The target was the putative HTH-type transcriptional regulator YbaQ: MTQRLPNIHPGDILLEDFIEPMGLTKNGLATAIGVPATRIGEIARGARSITADTDLRLSRFFGTSEGYWLRLQNAYDLEQAKRGQRYDGIRPYAA

The starting antibody Fv, numbered sequentially along each chain, was: VH: QVQLVQSGAEVKKPGASVKVSCKGSGYTQPAFFLHWVRQAPGQRLEWIGEILYILGAAKYNQKFKGRVTLTVDISASTAYMELSSLRSEDTAVYYCAREDNLGQNLVLLIWGQGTLVTVSS VL: DVVMTQSPLSLPVTPGEPASISCRSSQSLLNSEGINALNWYLQKPGQSPQLLIYGASNRFSGVPDRFSGSGSGTDFTLKISRVEAEDVGVYYCMQVRQTPYTFGQGTKVEIK

The two are predicted to dock like this:
Amino acid sequence: MTQRLPNIHPGDILLEDFIEPMGLTKNGLATAIGVPATRIGEIARGARSITADTDLRLSRFFGTSEGYWLRLQNAYDLEQAKRGQRYDGIRPYAA
Amino acid sequence: QVQLVQSGAEVKKPGASVKVSCKGSGYTQPAFFLHWVRQAPGQRLEWIGEILYILGAAKYNQKFKGRVTLTVDISASTAYMELSSLRSEDTAVYYCAREDNLGQNLVLLIWGQGTLVTVSS
Amino acid sequence: DVVMTQSPLSLPVTPGEPASISCRSSQSLLNSEGINALNWYLQKPGQSPQLLIYGASNRFSGVPDRFSGSGSGTDFTLKISRVEAEDVGVYYCMQVRQTPYTFGQGTKVEIK
């Protein structure tokens, strides 16, 4: 599936919709939420997944609901998997 | 941001499909979930599902499994809910609603005006 | 699914008198941060629902201070200290702790 829309990593959303519009820096955010700057940098470029720990830290800082970032990560991960492999050969359990 | 405008009322026969549109204006933060909720006459509100607007990833209430499809056309700033195999019990007002975050809590803050879908023989 | 139960379902009120609406969930709505994932909405006749209270007790901007929410875990209450004519409509609690998100049956408040 080489379709027209790229998959959107939650780091893109963090950078473009939160960090940049609020005038923050990646290092400034990392300091504010108590994580290494490399974590934020890796997330922002799509090299690192958002974990539950990061979700809760971002939730406290930005006021997002618990699990907001995990929902974005889940959407990304499922789309990545679907682009890489087909699963329709697996028969549903018949109970 | 401030307004969600839905398509007009529809009358359908049992077994048909309906596609309701929800056009938004002024999305300054596109990383949000849009929800669909319905209300049959005299009944409680019922959550149908949600869709991540910017990616089109959807999650559905299992009650509607296999009959509902949520989609987004980002270029048209419009979300769609399609409900197939309509029954008389699907007669309801259908709302789209935009998720927001308040005090670390999920809320449905901005609602469309609603679309009446009537299913009758 | 989380079952939301409201009482009363019908609440005729004399103008200026208080009103109280109960909402009970079949399981705790507290999240890992101690926040109650419970919101209150008012649906006025012919209108879309509008947010009144979020997180069980926080009044949304522009909502009159005669509205207050309380409770935690599984038992929640919405109070209107002095009902006004503009407060008529159906009040819903909604849990947002887990999908499918669910609403109470609604409480119809009307002036008698």
């Amino acid at each position: 599936m080489t379709q027209r829309l790229p998959n959107i990593h939650p780091g893109d959303i963090l950078l473009e919709d939160f960090i940049e519009p609020m005038g923050l820096t990646k290092n400034g955010l990392a300091t504010a939420i108590g994580v290494p700057a490399t974590r934020i940098g890796e997330i922002a470029r799509g090299a690192r997944s958002i974990t539950a720990d990061t979700d809760l830290r971002l939730s406290r800082f930005f006021g997002t609901s618990e699990g907001y970032w995990l929902r974005l990560q889940n959407a990304y991960d499922l789309e990545q998997a679907k682009r890489g492999q087909r699963y329709d050969g697996i028969r549903p359990y018949a109970a | 941001q401030v307004q969600l405008v839905q398509s007009g009322a529809e009358v359908k026969k049992p077994g048909a499909s309906v596609k309701v549109s929800c056009k938004g204006s002024g999305y300054t933060q596109p990383a949000f979930f849009l929800h669909w909720v319905r209300q049959a006459p005299g009944q409680r509100l019922e959550w149908i599902g949600e869709i991540l607007y910017i990616l089109g990833a959807a999650k559905y209430n299992q009650k509607f499994k296999g009959r509902v499809t949520l989609t987004v056309d980002i270029s048209a700033s419009t979300a769609y809910m399609e409900l197939s195999s309509l029954r008389s019990e699907d007669t309801a007002v259908y709302y789209c609603a935009r998720e927001d975050n308040l005090g670390q809590n999920l809320v449905l803050l901005i609602w469309g005006q609603g679309t009446l879908v009537t299913v009758s023989s | 699914d989380v079952v939301m139960t409201q009482s009363p379902l019908s609440l005729p009120v004399t103008p200026g008198e208080p009103a109280s609406i109960s909402c009970r969930s079949s399981q705790s709505l507290l999240n890992s941060e101690g926040i109650n994932a419970l919101n209150w909405y008012l649906q006025k006749p012919g209108q879309s629902p509008q947010l009144l209270i979020y997180g069980a007790s926080n009044r949304f901007s522009g909502v009159p201070d005669r509205f207050s929410g309380s409770g935690s875990g599984t038992d929640f209450t919405l109070k209107i200290s002095r009902v006004e004519a503009e407060d008529v409509g159906v009040y819903y609690c909604m849990q947002v702790r887990q999908t499918p998100y669910t609403f109470g049956q609604g409480t119809k408040v009307e002036i008698k």

All structures and effects on binding described here were computed rather than measured.

## Round 1: light N31

Relative to the starting design, light N31->I made the predicted interaction weaker. Both side chains at this CDR-L1 position lay against target E66, so the loss may have come from setting a purely hydrophobic group beside a carboxylate. Asparagine was retained.

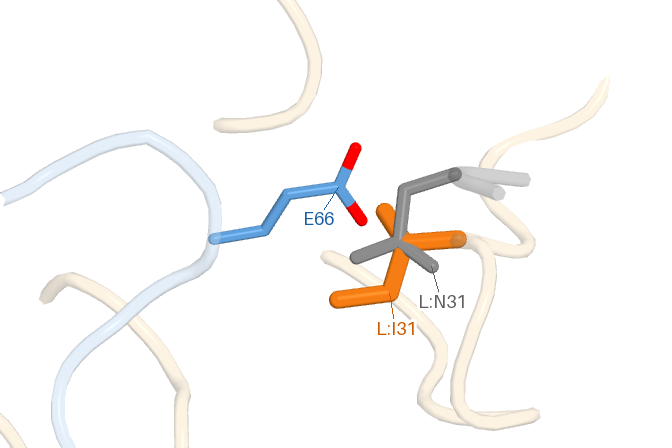
Light N31->I beside target E66, with the old side chain gray, the new one orange and the target blue. Only one of the repeated predictions is pictured each time, with dashes for its possible hydrogen bonds; the discussion ignores those that don't recur across predictions.

## Round 2: heavy L55

Once heavy L55->I was made, the modelled interaction remained about as strong. In CDR-H2, leucine had touched target N7, I8 and A75, whereas isoleucine reached only I8. Heavy Q104 also stopped packing against target S59. These losses apparently cost little, but leucine stayed.

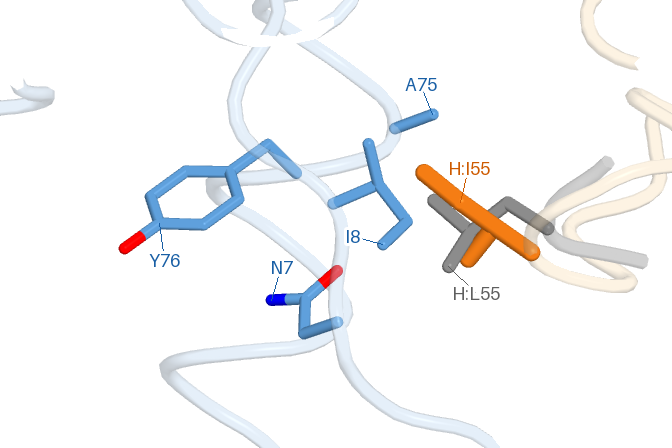
Heavy L55->I with target N7, I8, A75 and Y76.

## Round 3: heavy F33

The heavy F33->Y variant was predicted to be a severely compromised binder. The CDR-H1 phenylalanine had nestled against target Y68, R71 and L72, while the variant could not be placed reliably on the target. That site may have had little room for an added hydroxyl, and the replacement was dropped.

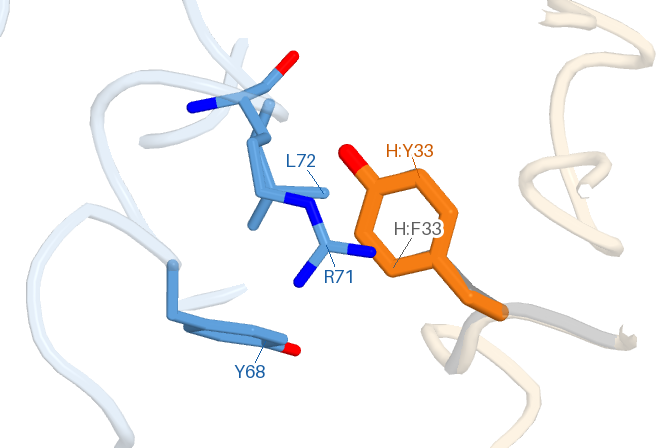
Heavy F33->Y, overlaid on the earlier pose, with target Y68, R71 and L72.

## Round 4: heavy L106

Heavy L106->W seemed, in the calculations, to strongly disfavor complex formation. Leucine in CDR-H3 had only grazed target S65 and R71, yet tryptophan left no dependable binding arrangement. The bulky indole perhaps crowded the interface or its own loop, and it was not kept.

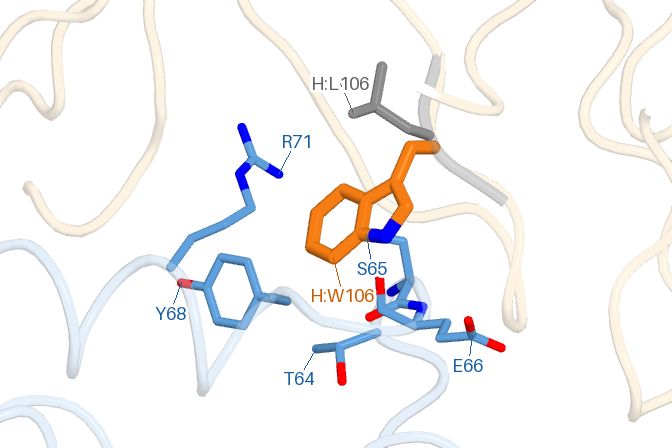
Heavy L106->W, overlaid on the earlier pose, with target T64, S65, E66, Y68 and R71.

## Round 5: heavy L52

When heavy L52->Y was applied, binding was expected to weaken greatly. Tyrosine, like leucine, met target L72 from CDR-H2, but nearby heavy L55 lost target A75 while heavy Q104 picked up target T64. The larger ring may have disturbed the seating of CDR-H2. The starting design remained the best so far.

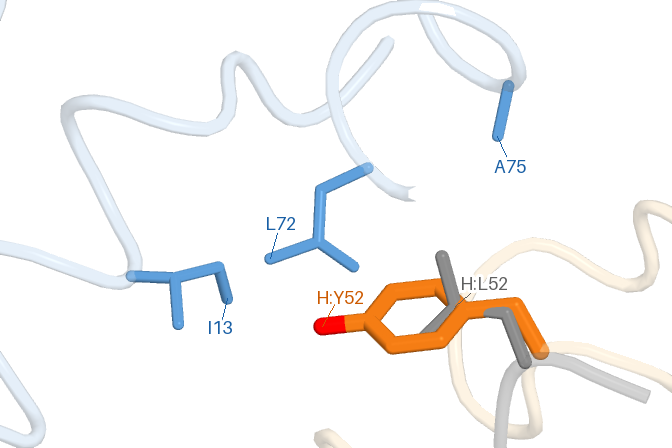
Heavy L52->Y with target I13, L72 and A75.

## Round 6: heavy A31, L55 and N105

Together, heavy A31->S, L55->G and N105->I made the predicted interaction weaker. Serine in CDR-H1 still touched target I13, but a hydrogen bond to target D17 replaced the one from the binder's backbone to target Y68. Glycine gave up leucine's contacts with target N7, I8 and A75, and heavy position 105 merely brushed target S65 before and after. No single replacement could be blamed, and none was kept.

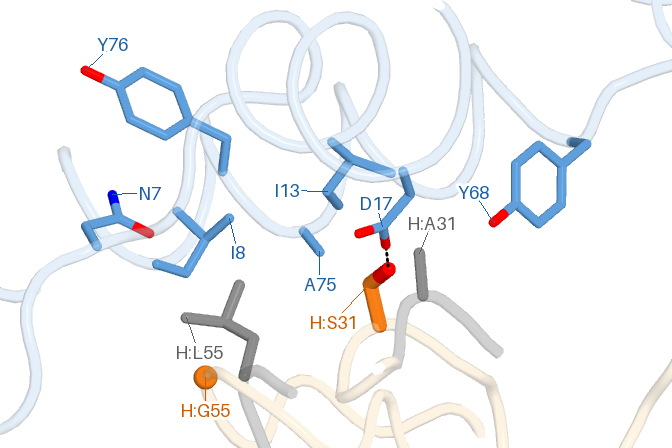
Heavy A31->S and L55->G with target N7, I8, I13, D17, Y68, A75 and Y76.

## Round 7: heavy N101

Once heavy N101->H was made, the computed interaction was strengthened. Histidine in CDR-H3 preserved asparagine's contact with target T64 and its hydrogen bonds to the backbone and side chain of target S65. It also packed against target S65 and Y68, and heavy Q104 reached target T64. The imidazole probably supplied more packing surface without sacrificing polar bonding. This variant became the best design so far.

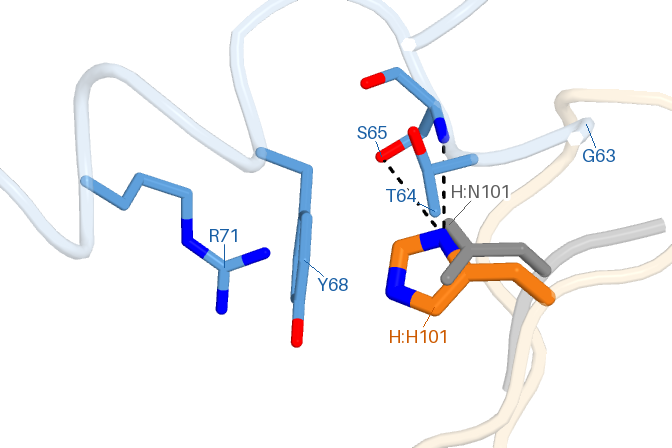
Heavy N101->H with target G63, T64, S65, Y68 and R71.

## Round 8: light S32

The light S32->T variant was modelled as a binder about equivalent to the best design so far. Threonine in CDR-L1 maintained serine's backbone and side-chain hydrogen bonds to target E66. Its added packing against that glutamate brought no clear benefit, so serine stayed.

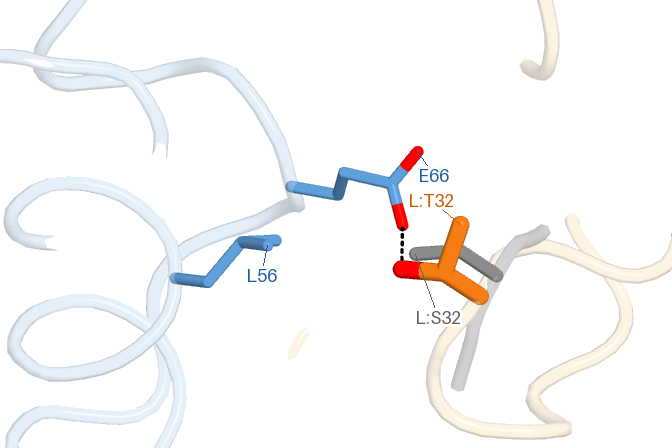
Light S32->T with target L56 and E66.

## Round 9: heavy L106, light R97 and Y101

Heavy L106->I, combined with light R97->K and Y101->F, was predicted to disfavor complex formation. Isoleucine settled against target S65, which leucine had only skimmed. In CDR-L3, lysine lost arginine's faint contact with target E66, and phenylalanine lost tyrosine's with target R71. Those marginal polar groups may have mattered, but their effects were not separated. All three replacements were discarded.

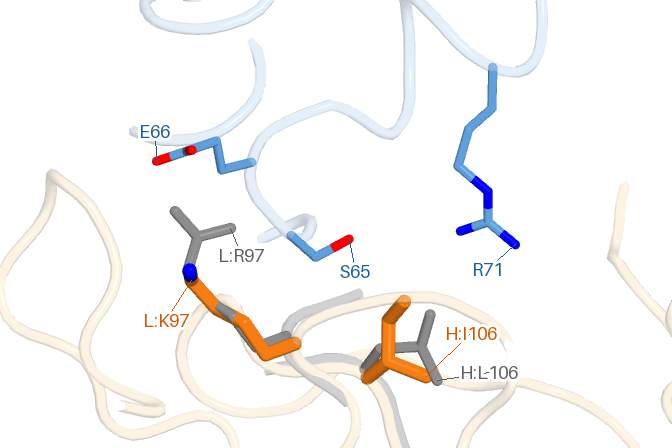
Heavy L106->I and light R97->K with target S65, E66 and R71.

## Round 10: heavy F33

When heavy F33->Y was applied again, now alongside heavy H101, binding was expected to weaken. The antibody adopted a different pose, in which tyrosine touched target D17 and hydrogen-bonded to target Y68 instead of packing against Y68, R71 and L72. The new bond apparently did not repay the lost fit, and phenylalanine remained.

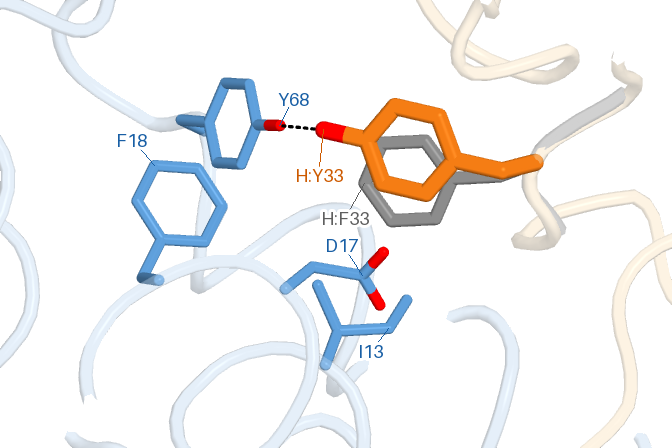
Heavy F33->Y, with the old binder overlaid on the new pose, near target I13, D17, F18 and Y68.

## Round 11: heavy F33

Relative to the best design so far, heavy F33->Q made the predicted interaction far weaker. Without the ring against target Y68, R71 and L72, no trustworthy pose emerged, and glutamine was rejected. Together with the tyrosine results, this suggested that the patch preferred a nonpolar ring.

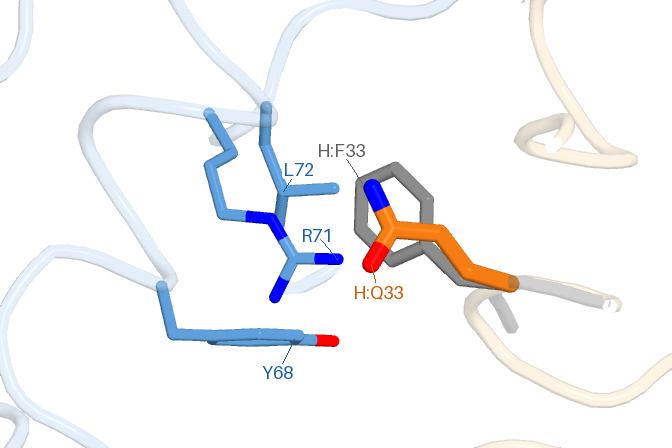
Heavy F33->Q, overlaid on the earlier pose, with target Y68, R71 and L72.

## Round 12: heavy G103

Once heavy G103->F was made, the modelled interaction was undermined. Like glycine, phenylalanine scarcely reached target G63. Elsewhere, heavy H101 exchanged its side-chain hydrogen bonds to target S65 for one between backbones, and heavy L55 lost target N7, although the backbone of heavy A31 gained a bond to target Y68. Glycine, which was retained, may have allowed a CDR-H3 shape that positioned the histidine well.

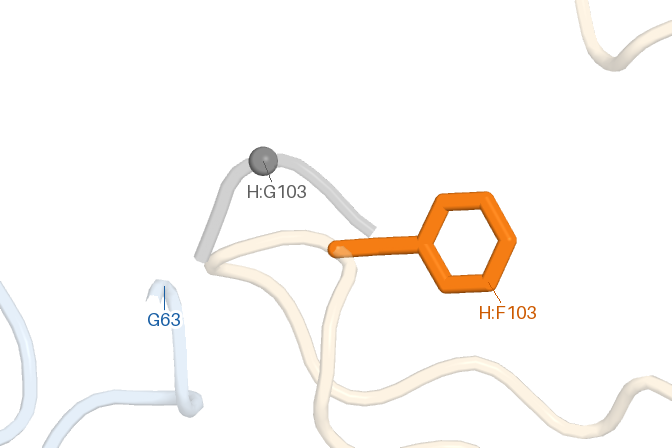
Heavy G103->F with target G63.

## Round 13: heavy L55

The heavy L55->Q variant behaved as an improved binder in the predictions. Leucine's packing against target N7, I8 and A75 gave way to hydrogen bonds with N7 and the backbone of A75, while heavy Q104 lost contact with target T64. The amide probably satisfied polar groups that neither leucine nor isoleucine could bond to. Glutamine was carried forward.

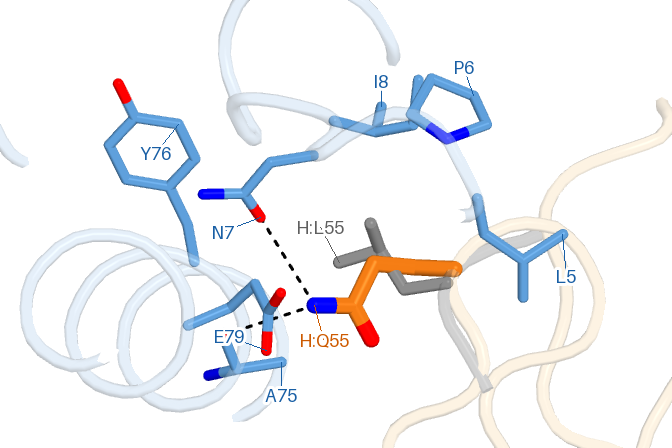
Heavy L55->Q among target residues including N7, I8 and A75.

## Round 14: heavy Q29, light N31 and E33

Heavy Q29->S, together with light N31->D and E33->L, was computed to favor complex formation. In CDR-H1, glutamine had rested on target D17 and bonded to its backbone, whereas serine bonded to its side chain. In CDR-L1, glutamate had hovered near target L56, R60 and E66, whereas leucine packed against L56 and E66, plausibly a better match for the hydrophobic L56.

Aspartate stayed against target E66 despite their like charges. Light R97 gained a salt bridge to that glutamate, and heavy Q104 lost its packing against target S59. The credit could not be divided among the replacements, and all three were carried forward.

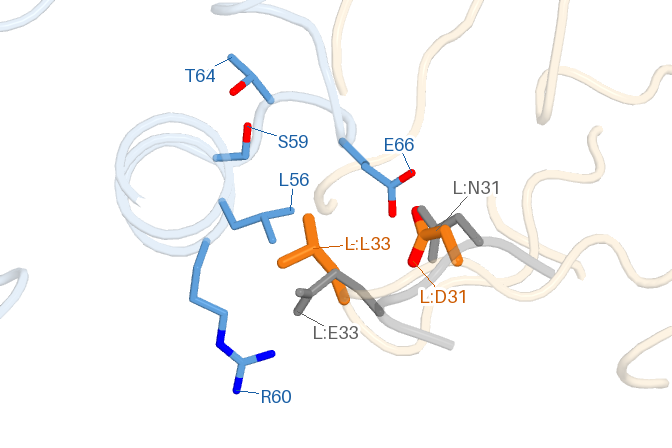
Light E33->L and N31->D with target L56, S59, R60, T64 and E66.

## Round 15: heavy A57 and H101, light D31

When heavy A57->V, heavy H101->Q and light D31->H were applied, binding was expected to weaken. Valine in CDR-H2 touched target A75 as alanine had. Glutamine kept the hydrogen bonds to target S65 but no longer packed against it. The new light-chain histidine hydrogen-bonded to target E66 and removed the pairing of like charges, yet the salt bridge from light R97 disappeared. The losses may have outweighed that relief, though no replacement was isolated. None was kept.

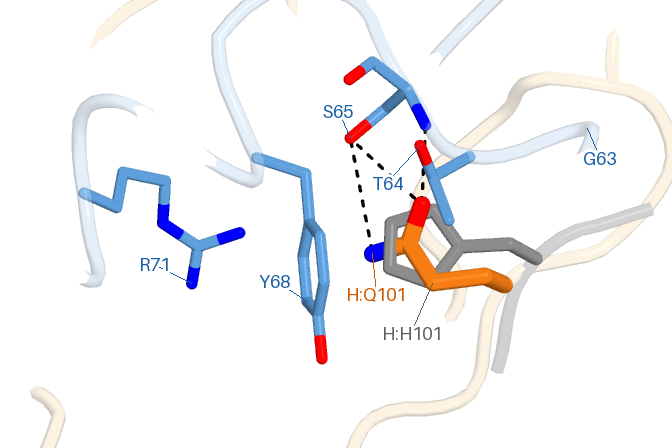
Heavy H101->Q with target G63, T64, S65, Y68 and R71.

## Round 16: heavy L52

Heavy L52->I made the predicted interaction neither clearly stronger nor weaker. Both isomers rested against target L72, while heavy Q55 traded its bond to the backbone of target A75 for contact with target I8. The site seemed to tolerate a similarly sized aliphatic group much better than tyrosine. Leucine stayed.

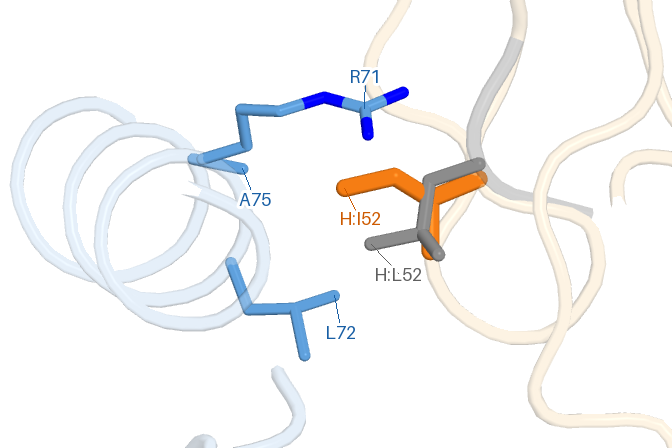
Heavy L52->I with target R71, L72 and A75.

## Round 17: heavy E99

Once heavy E99->D was made, the computed interaction was weakened. Both acids formed a salt bridge from CDR-H3 to target R71, and the backbone of heavy A31 even gained a bond to target Y68, so the contacts did not explain the result. The shorter side chain perhaps bridged with poorer geometry. Glutamate was retained.

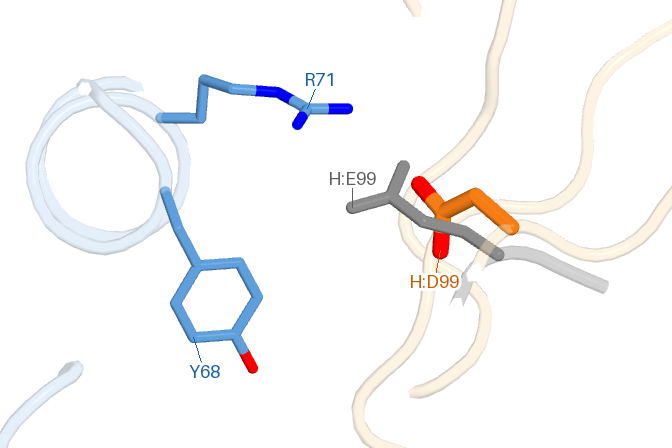
Heavy E99->D with target Y68 and R71.

## The resulting design

The overall best design came from round 14 and was predicted to bind far better than the start. It carried heavy Q29->S, L55->Q and N101->H, with light N31->D and E33->L.

Its sequence was: VH: QVQLVQSGAEVKKPGASVKVSCKGSGYTSPAFFLHWVRQAPGQRLEWIGEILYIQGAAKYNQKFKGRVTLTVDISASTAYMELSSLRSEDTAVYYCAREDHLGQNLVLLIWGQGTLVTVSS VL: DVVMTQSPLSLPVTPGEPASISCRSSQSLLDSLGINALNWYLQKPGQSPQLLIYGASNRFSGVPDRFSGSGSGTDFTLKISRVEAEDVGVYYCMQVRQTPYTFGQGTKVEIK

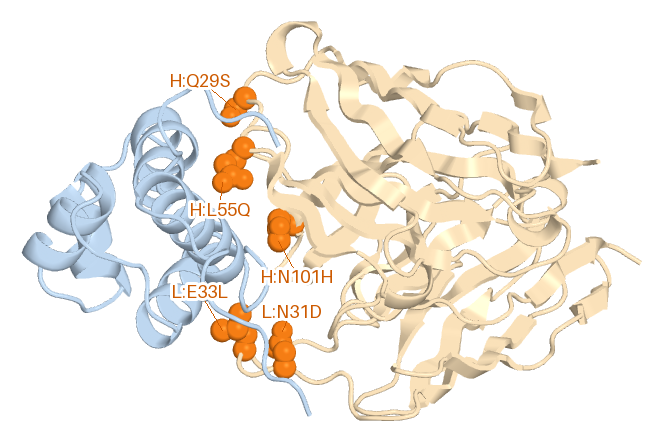
The whole final complex, with the target pale blue, the binder pale orange and the side chains that differ from the start as orange spheres.

The predictions favored a nonpolar center, with phenylalanine at heavy 33 against target Y68, R71 and L72, and leucine or isoleucine at heavy 52. Beside it, heavy E50 and E99 paired with target R71. Around this center they favored hydrogen-bonding side chains: histidine at heavy 101 for target S65, glutamine at heavy 55 for the backbone of target A75, and serine or threonine at light 32 for target E66, which also paired with light R97. Heavy S29, light D31 and light L33 were supported only as a set.

The predictions argued against tyrosine or glutamine at heavy 33, bulky aromatics at heavy 52, 103 and 106, a shorter acid at heavy 99, and isoleucine at light 31.